Side-chain swaps in an antibody Fv against a bacterial four helix bundle protein

The target is a bacterial four helix bundle protein: MEKSSSCGFEGLVVWQKAHQFVLDVYKKTKLYPKEELFGLTSQYRRAAVSIAANIAEGYGKKGLNDKLRFYNISEGSINECRYYIILSRDLEYVNVADSESLYTELTTVQKLLFSYSQTIKRNSLSPNPQLQTPNSQLQTPNS

The starting Fv, with VH and VL each numbered sequentially, is: VH: QVQLVQSGAEVKKPGSSVKVSCKASGGTFSDDYLHWVRQAPGQGLEWIGRILPFSGNTNYNQKFKGRATITADKSTSTAYMELSSLRSEDTAVYYCARRDSDGGFTLAYWGQGTLVTVSS VL: QIQLTQSPSSLSASVGDRVTITCSASSSVSRFYWYQQKPGKAPKAWIYYASNLESGVPSRFSGSGSGTDYTLTISSLQPEDFATYYCQQIYLSIRTFGGGTKVEIK

Structure prediction before any mutation:
Amino acid sequence: MEKSSSCGFEGLVVWQKAHQFVLDVYKKTKLYPKEELFGLTSQYRRAAVSIAANIAEGYGKKGLNDKLRFYNISEGSINECRYYIILSRDLEYVNVADSESLYTELTTVQKLLFSYSQTIKRNSLSPNPQLQTPNSQLQTPNS
Amino acid sequence: QVQLVQSGAEVKKPGSSVKVSCKASGGTFSDDYLHWVRQAPGQGLEWIGRILPFSGNTNYNQKFKGRATITADKSTSTAYMELSSLRSEDTAVYYCARRDSDGGFTLAYWGQGTLVTVSS
Amino acid sequence: QIQLTQSPSSLSASVGDRVTITCSASSSVSRFYWYQQKPGKAPKAWIYYASNLESGVPSRFSGSGSGTDYTLTISSLQPEDFATYYCQQIYLSIRTFGGGTKVEIK
Repeated sequence: MEKSSSCGFEGLVVWQKAHQFVLDVYKKTKLYPKEELFGLTSQYRRAAVSIAANIAEGYGKKGLNDKLRFYNISEGSINECRYYIILSRDLEYVNVADSESLYTELTTVQKLLFSYSQTIKRNSLSPNPQLQTPNSQLQTPNS
Repeated sequence: QVQLVQSGAEVKKPGSSVKVSCKASGGTFSDDYLHWVRQAPGQGLEWIGRILPFSGNTNYNQKFKGRATITADKSTSTAYMELSSLRSEDTAVYYCARRDSDGGFTLAYWGQGTLVTVSS
Repeated sequence: QIQLTQSPSSLSASVGDRVTITCSASSSVSRFYWYQQKPGKAPKAWIYYASNLESGVPSRFSGSGSGTDYTLTISSLQPEDFATYYCQQIYLSIRTFGGGTKVEIK
């Protein structure tokens, strides 16, 4: 019901999906064995936060190369989290259904990040800036 | 909700093999680990191994590596445990079990057990 | 693989007694559990993560321990508590059980 028309990075659909993934990682890792608190729990949370944080930081950068550099860091953190999802499943820290749900969430983030990065790159190469379409608005009403 | 129905009792000779089946219903067969545990008469519980039907990935108790083979058939929602080179010490009730996917990952759902008797 | 050694293998106690069962692991373990099994029935999950009671487990049961040494305690034994209790651990996807402790009511 709440509108996602906030100014800044909060209006980016890719950031919103990344943020939701971070929250879900925190929920699942809360149930991990306590000996993992400064091991897998900490490493997984750090990587998940890095996805959303680097999207926000790239949004605030002015140059195309700087933006893309931060989005590339987010992409690396996405792959790191894919590993932690698989590892958590195989250590039996997370059930298979939840592991698949998290993997699907992360795939959505990856696709949105790729599309957003391509749009930013395409718009910076356009001779007519009017053709640039900001994709910062929330456009997914369901799910 | 989750129900596990196992094949019937078997009598086997030493040196032969046995294949016990476990049919799952009331849940998604491929989406969680299925475990095999045995209990010899008057003895304790022994974990044999597990399978994730989604991927076919298995892990075994070292004691049974080389003799136990766990498989799954997703089309029939049935897991199998085959134990080869049987000895009298393999006489036991063989259980399949699934964990509580929302809890502490205890083995919460158990089949009725299959008695395998190895005698000459 | 990690071995679990339960002690004692059996015990007899009177209603109202405090009962203690121990389980020692051959090396440090990451997750630790207790099961209760009554004759002729499949085991029931009892305590998870060493100290958390499963739903429906009476508060007279408690678990403690870390690393290699774990304890299950019944503060005031009741007739329905006669059973065999098994410890179990999970480490790197491998589960092992202790040998069991049979609790008999005198």

All structures and effects on binding described here are computed predictions rather than measurements.

The first variant swaps D to Y at VH position 32, where the aspartate grazes target N95 and V96. It is predicted to bind more loosely than the start. No reliable pose emerges to explain why.

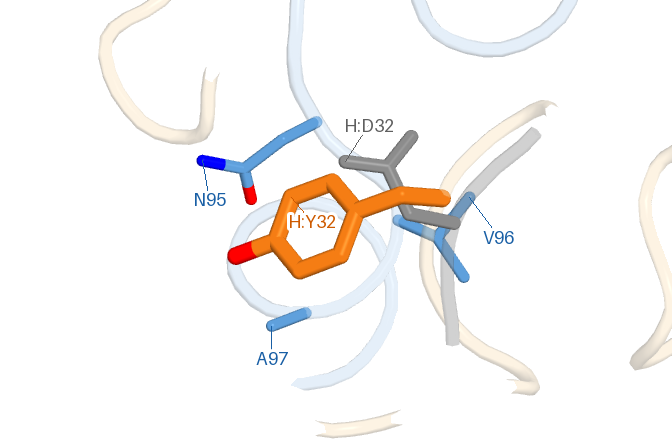
D to Y at VH position 32, overlaid on the earlier pose near target N95, V96 and A97, with the old side chain gray, the new orange and the target blue. The close-ups each come from a single predicted structure, whose polar contacts are dashed; some don't hold up in repeat predictions, and the text doesn't count them.

The next variant combines F to N at VH position 54, R to Y at VH position 99 and R to I at VL position 31. VH F54 rests against target E100, VH R99 forms a salt bridge with target E92, and VL R31 contacts target P33 and L91 to Y93. Predicted binding is worse than for the start. The pose is uncertain, and no single swap can be blamed.

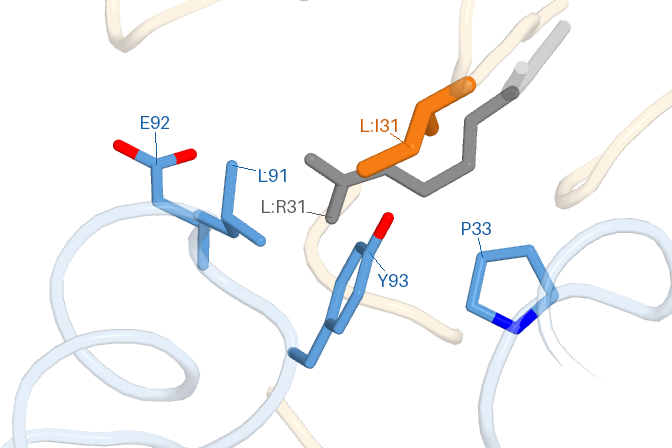
R to I at VL position 31, with target P33, L91, E92 and Y93.

Y to K at VH position 33 replaces a ring that lies against target E92 and hydrogen bonds to D90 and the R89 backbone. The modelled association is weaker than at the start. There is no dependable pose, but a flexible lysine plausibly cannot replace the ring's packing.

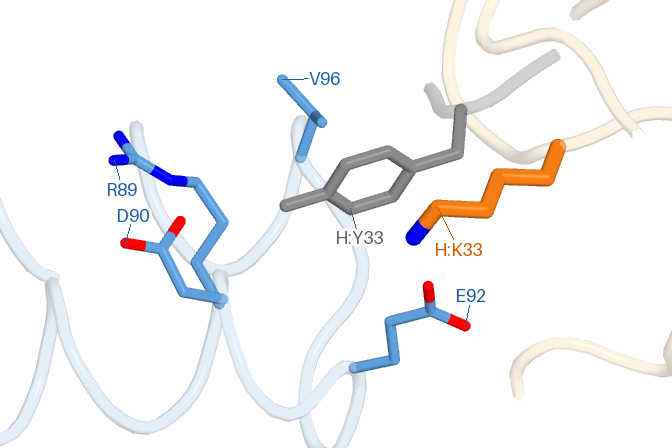
Y to K at VH position 33, with target R89, D90, E92 and V96.

Y to W at VH position 33 replaces the same ring beside target R89, D90 and E92. The prediction is a gain in affinity, and this becomes the best design so far. Tryptophan keeps the R89 backbone bond and lies against both D90 and E92, suggesting that a broader ring suits this site. Target E92 gains a hydrogen bond from VH H35 and loses one from VL R31.

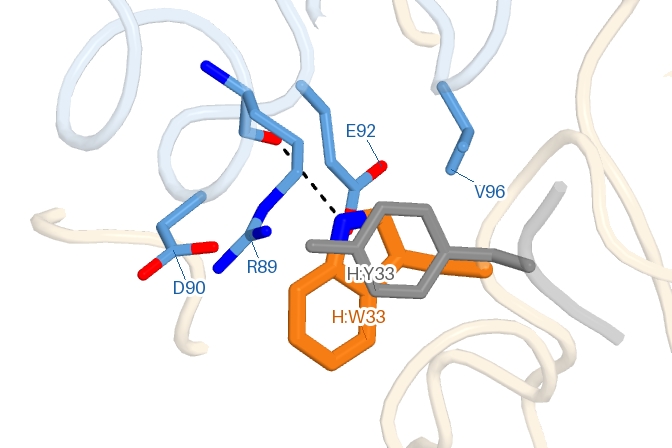
Y to W at VH position 33, with target R89, D90, E92 and V96.

With VH W33 carried forward, R to H at VL position 31 alters a residue that touches target P33 and Y93 and bonds to the L91 backbone. Predicted binding strength is far lower. The pose is unresolved, though histidine may lack the necessary reach and charge.

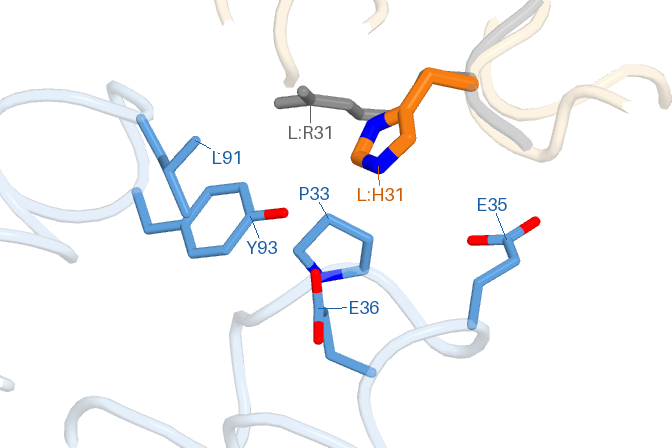
R to H at VL position 31, with target P33, E35, L91 and Y93.

Another variant joins W to K at VH position 33, H to F at VH position 35 and R to M at VL position 31. The old VH pair contacts target R89, D90 and E92, and the arginine meets target P33, L91 and Y93. The combination counts as a large predicted loss. It yields no trustworthy pose, and the three effects cannot be separated.

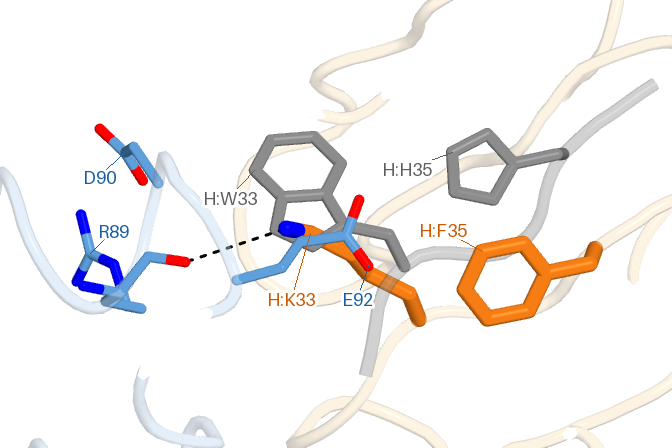
W to K at VH position 33 and H to F at VH position 35, with target R89, D90 and E92.

F to K at VH position 54 replaces a ring resting on target V96 and E100. This sequence is predicted to bind much more tightly and becomes the best design so far. Lysine forms a salt bridge with E100, which probably contributes, although contacts also shift elsewhere: VH F105 gains target V94 and N95, while VH D31 and H35 lose hydrogen bonds.

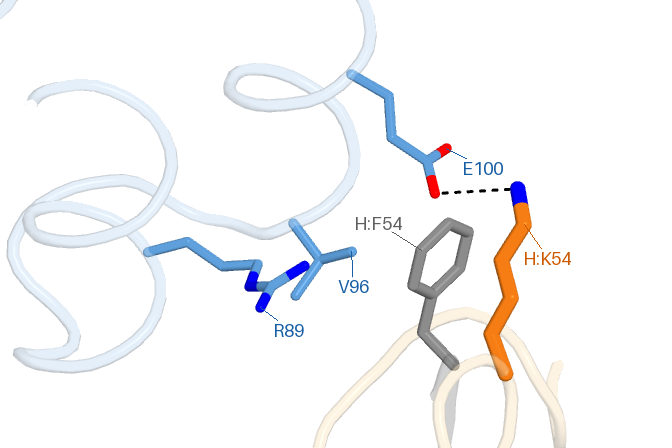
F to K at VH position 54, with target R89, V96 and E100.

On this background, three VH swaps come together: D to Y at position 32, R to L at position 50 and N to T at position 57. R50 pairs with target E92 and bonds to the D90 backbone, while D32 skims target V96 and N57 skims target R89 and D90. Computed binding is far worse. Leucine hardly reaches E92, tyrosine finds no stable partner and threonine stays peripheral. The lost salt bridge may contribute.

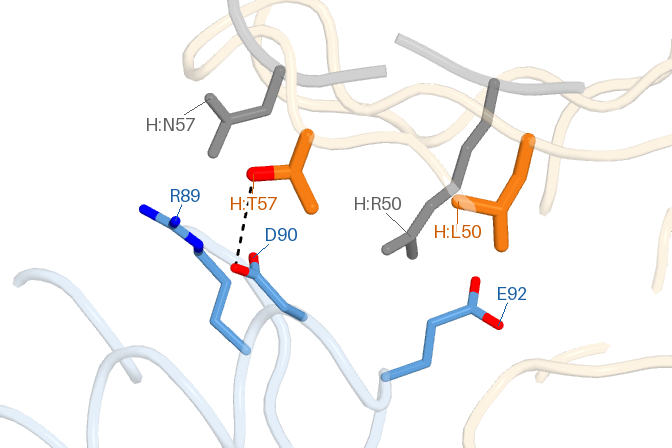
R to L at VH position 50 and N to T at VH position 57, with target R89, D90 and E92.

D to Y at VH position 32 is then made alone, replacing the light contact with target V96. The modelled association is much weaker than in the best design so far. Tyrosine again has no lasting contact, and packing is lost between VH R99 and target E92 and between VH F105 and target N95. The bulky ring may disturb CDR-H3 in this background.

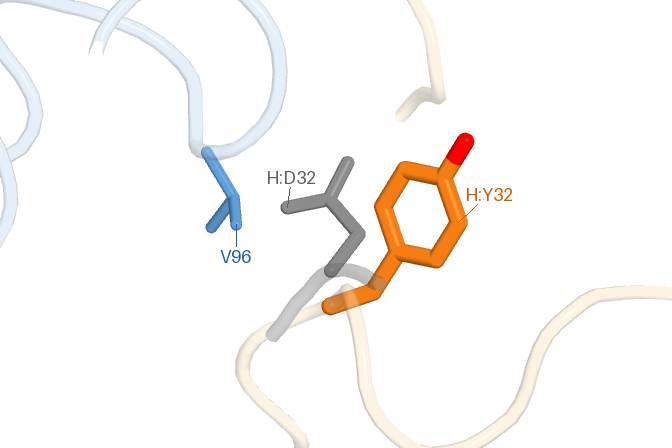
D to Y at VH position 32, with target V96.

The following variant combines D to Y at VH position 32, K to F at VH position 54 and S to Y at VL position 93. The old residues respectively graze target V96, pair with E100 and graze D90. The expected result is a gain in affinity, and all three swaps enter the best design so far. VH Y32 now lies against target N95 and hydrogen bonds to it, VH F54 covers target V96 and E100, and VL Y93 brushes target D90 to E92. VH D31 and H35 regain their hydrogen bonds. Since VH Y32 alone is unfavorable twice, its effect appears to depend on context, and no single swap earns the credit.

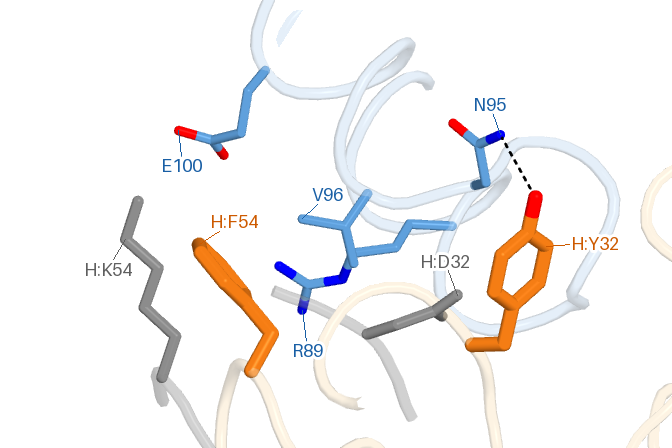
K to F at VH position 54 and D to Y at VH position 32, with target R89, N95, V96 and E100.

F to R at VH position 54 replaces the restored ring on target V96 and E100. Predicted binding strength is lower. Arginine keeps the V96 contact and forms a salt bridge with E100, so the contacts do not explain the loss. Pairing with E100 evidently does not guarantee a gain.

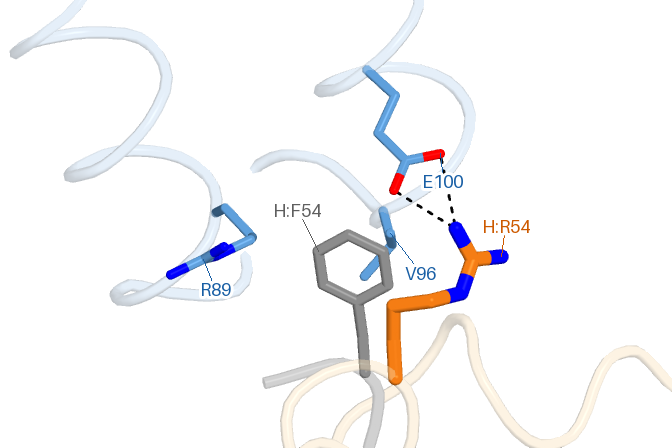
F to R at VH position 54, with target R89, V96 and E100.

F to L at VH position 105 changes a ring set against target P33 and Y93. The swap is a predicted setback for binding. Leucine touches E92 and Y93 but leaves P33, suggesting that an aromatic face better fits the proline and tyrosine together.

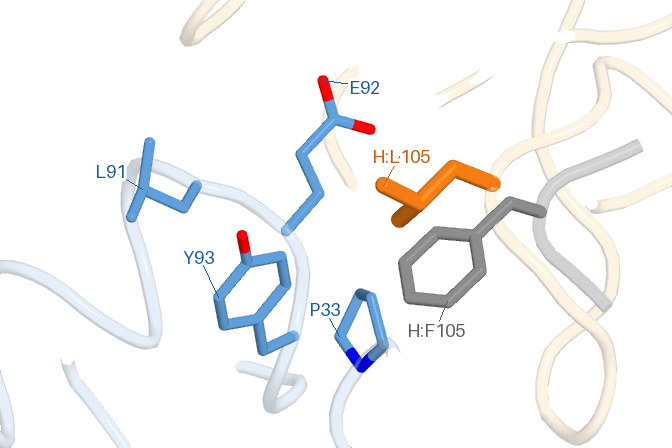
F to L at VH position 105, with target P33, L91, E92 and Y93.

F to V at VH position 54 again changes the contact with target V96 and E100. This sequence is predicted to bind much more loosely. Valine, probably too short, holds no consistent contact, and the hydrogen bonds from VH D31 to target V96 and from VH Y32 to target N95 disappear.

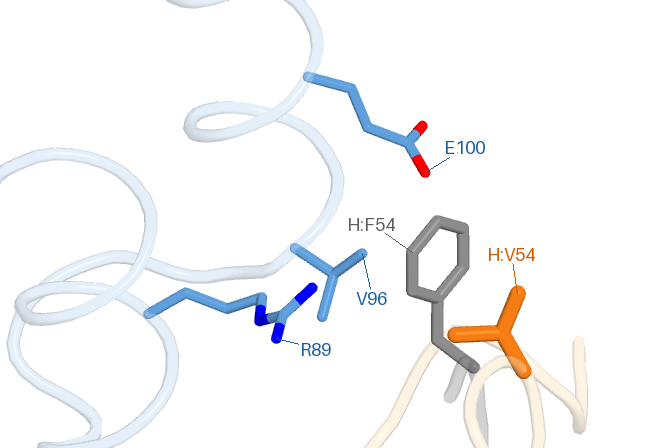
F to V at VH position 54, with target R89, V96 and E100.

R to F at VH position 50 replaces the partner of target E92 and the D90 backbone. Computed binding is worse than for the best design so far. The ring rests on E92 but offers neither charge nor a hydrogen bond, a likely cost at an acidic site. VH Y32 also loses target N95.

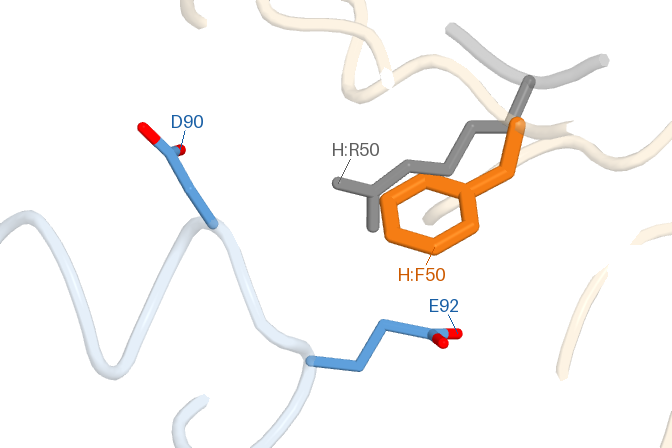
R to F at VH position 50, with target D90 and E92.

Another variant carries D to K at VH position 31, R to K at VH position 99 and L to Y at VL position 92. The old residues contact target V96, the E92 backbone and L91, respectively. The modelled association is weaker. Each position keeps its partner, but the backbone bond to V96 is lost, as is the hold of VH Y32 on target N95. These losses may matter, though their cause is not isolated.

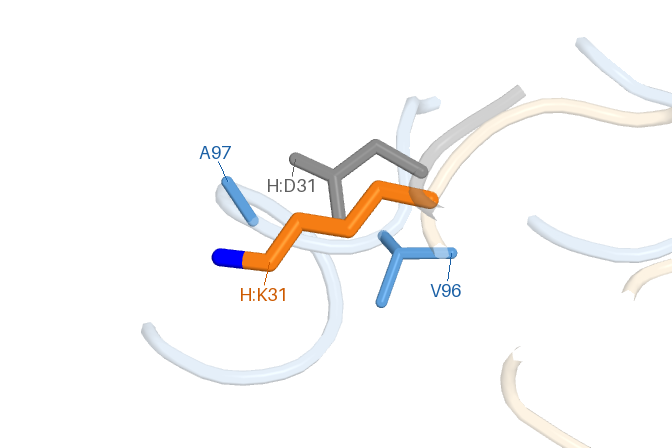
D to K at VH position 31, with target V96 and A97.

R to K at VH position 99, made alone, replaces a hydrogen bond donor to the target E92 backbone. The prediction is no real difference in affinity, and arginine stays. Lysine only brushes E92, implying that this bond matters little and that the preceding loss involves the other swaps.

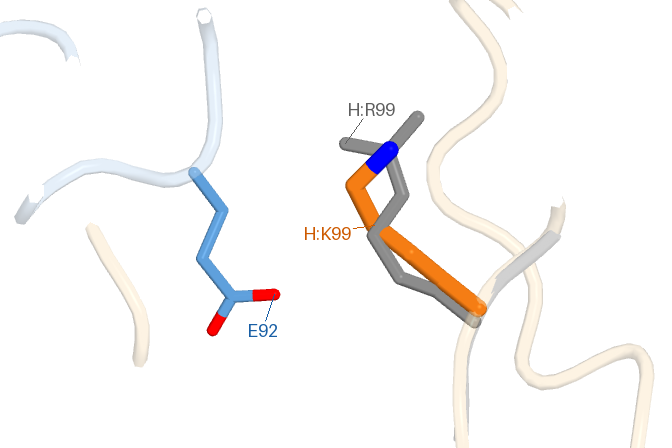
R to K at VH position 99, with target E92.

A further variant combines H to K at VH position 35, F to V at VH position 54 and S to H at VL position 30. The old histidine bonds to target E92, the phenylalanine covers V96 and E100, and the serine bonds to E35. The combination counts as a large predicted loss. Lysine forms a salt bridge with E92, but valine loses contact and the new histidine touches E35 without a hydrogen bond. Valine, strongly unfavorable alone, could account for the result.

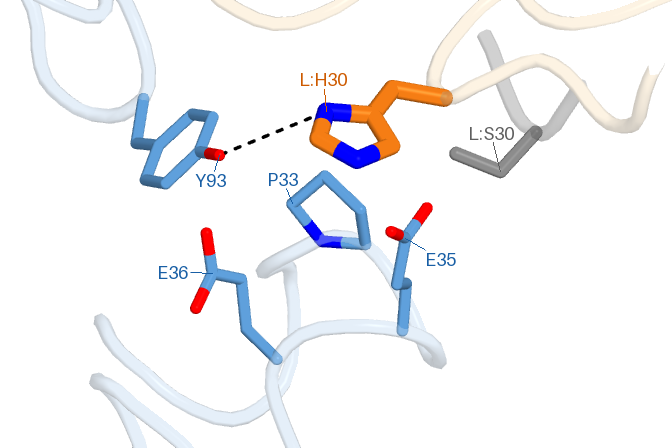
S to H at VL position 30, the earlier binder overlaid on the new pose, with target P33, E35, E36 and Y93.

The best design overall carries D to Y at VH position 32, Y to W at VH position 33 and S to Y at VL position 93. Its interface is confidently modelled, and it is predicted to bind far better than the start.

Its sequence is: VH: QVQLVQSGAEVKKPGSSVKVSCKASGGTFSDYWLHWVRQAPGQGLEWIGRILPFSGNTNYNQKFKGRATITADKSTSTAYMELSSLRSEDTAVYYCARRDSDGGFTLAYWGQGTLVTVSS VL: QIQLTQSPSSLSASVGDRVTITCSASSSVSRFYWYQQKPGKAPKAWIYYASNLESGVPSRFSGSGSGTDYTLTISSLQPEDFATYYCQQIYLYIRTFGGGTKVEIK

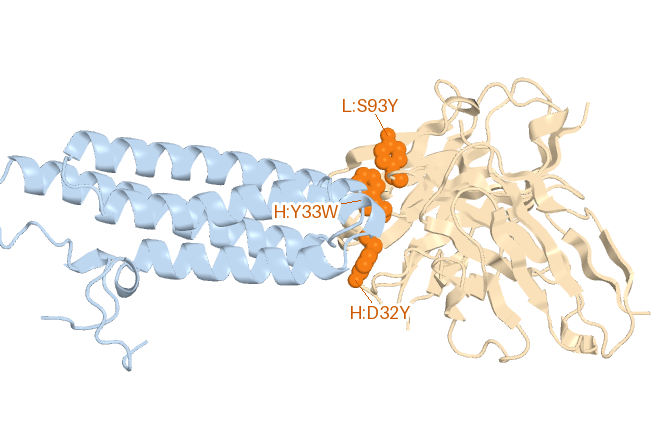
The final complex, with the target pale blue, the binder pale orange and side chains that differ from the start as orange spheres.

The predictions favor a binder that surrounds target R89 to E92, where a helix gives way to a loop, with a broad aromatic ring at VH 33, arginine at VH 50 and a hydrogen bond from VH H35. At target P33, Y93 and E35, they prefer phenylalanine at VH 105 and arginine at VL 31, accompanied by VL S30. Along target N95 to E100, the best design uses the VH D31 backbone, VH Y32 and VH F54, although Y32 appears in an improved variant only alongside VH W33, VH F54 and VL Y93. VH 54 seems to need reach, with lysine favored in the earlier background but phenylalanine preferred to arginine in the final one, while VH 99 tolerates lysine. The predictions argue against lysine at VH 33, valine at VH 54, leucine at VH 105, histidine at VL 31 and a hydrophobic replacement for VH R50.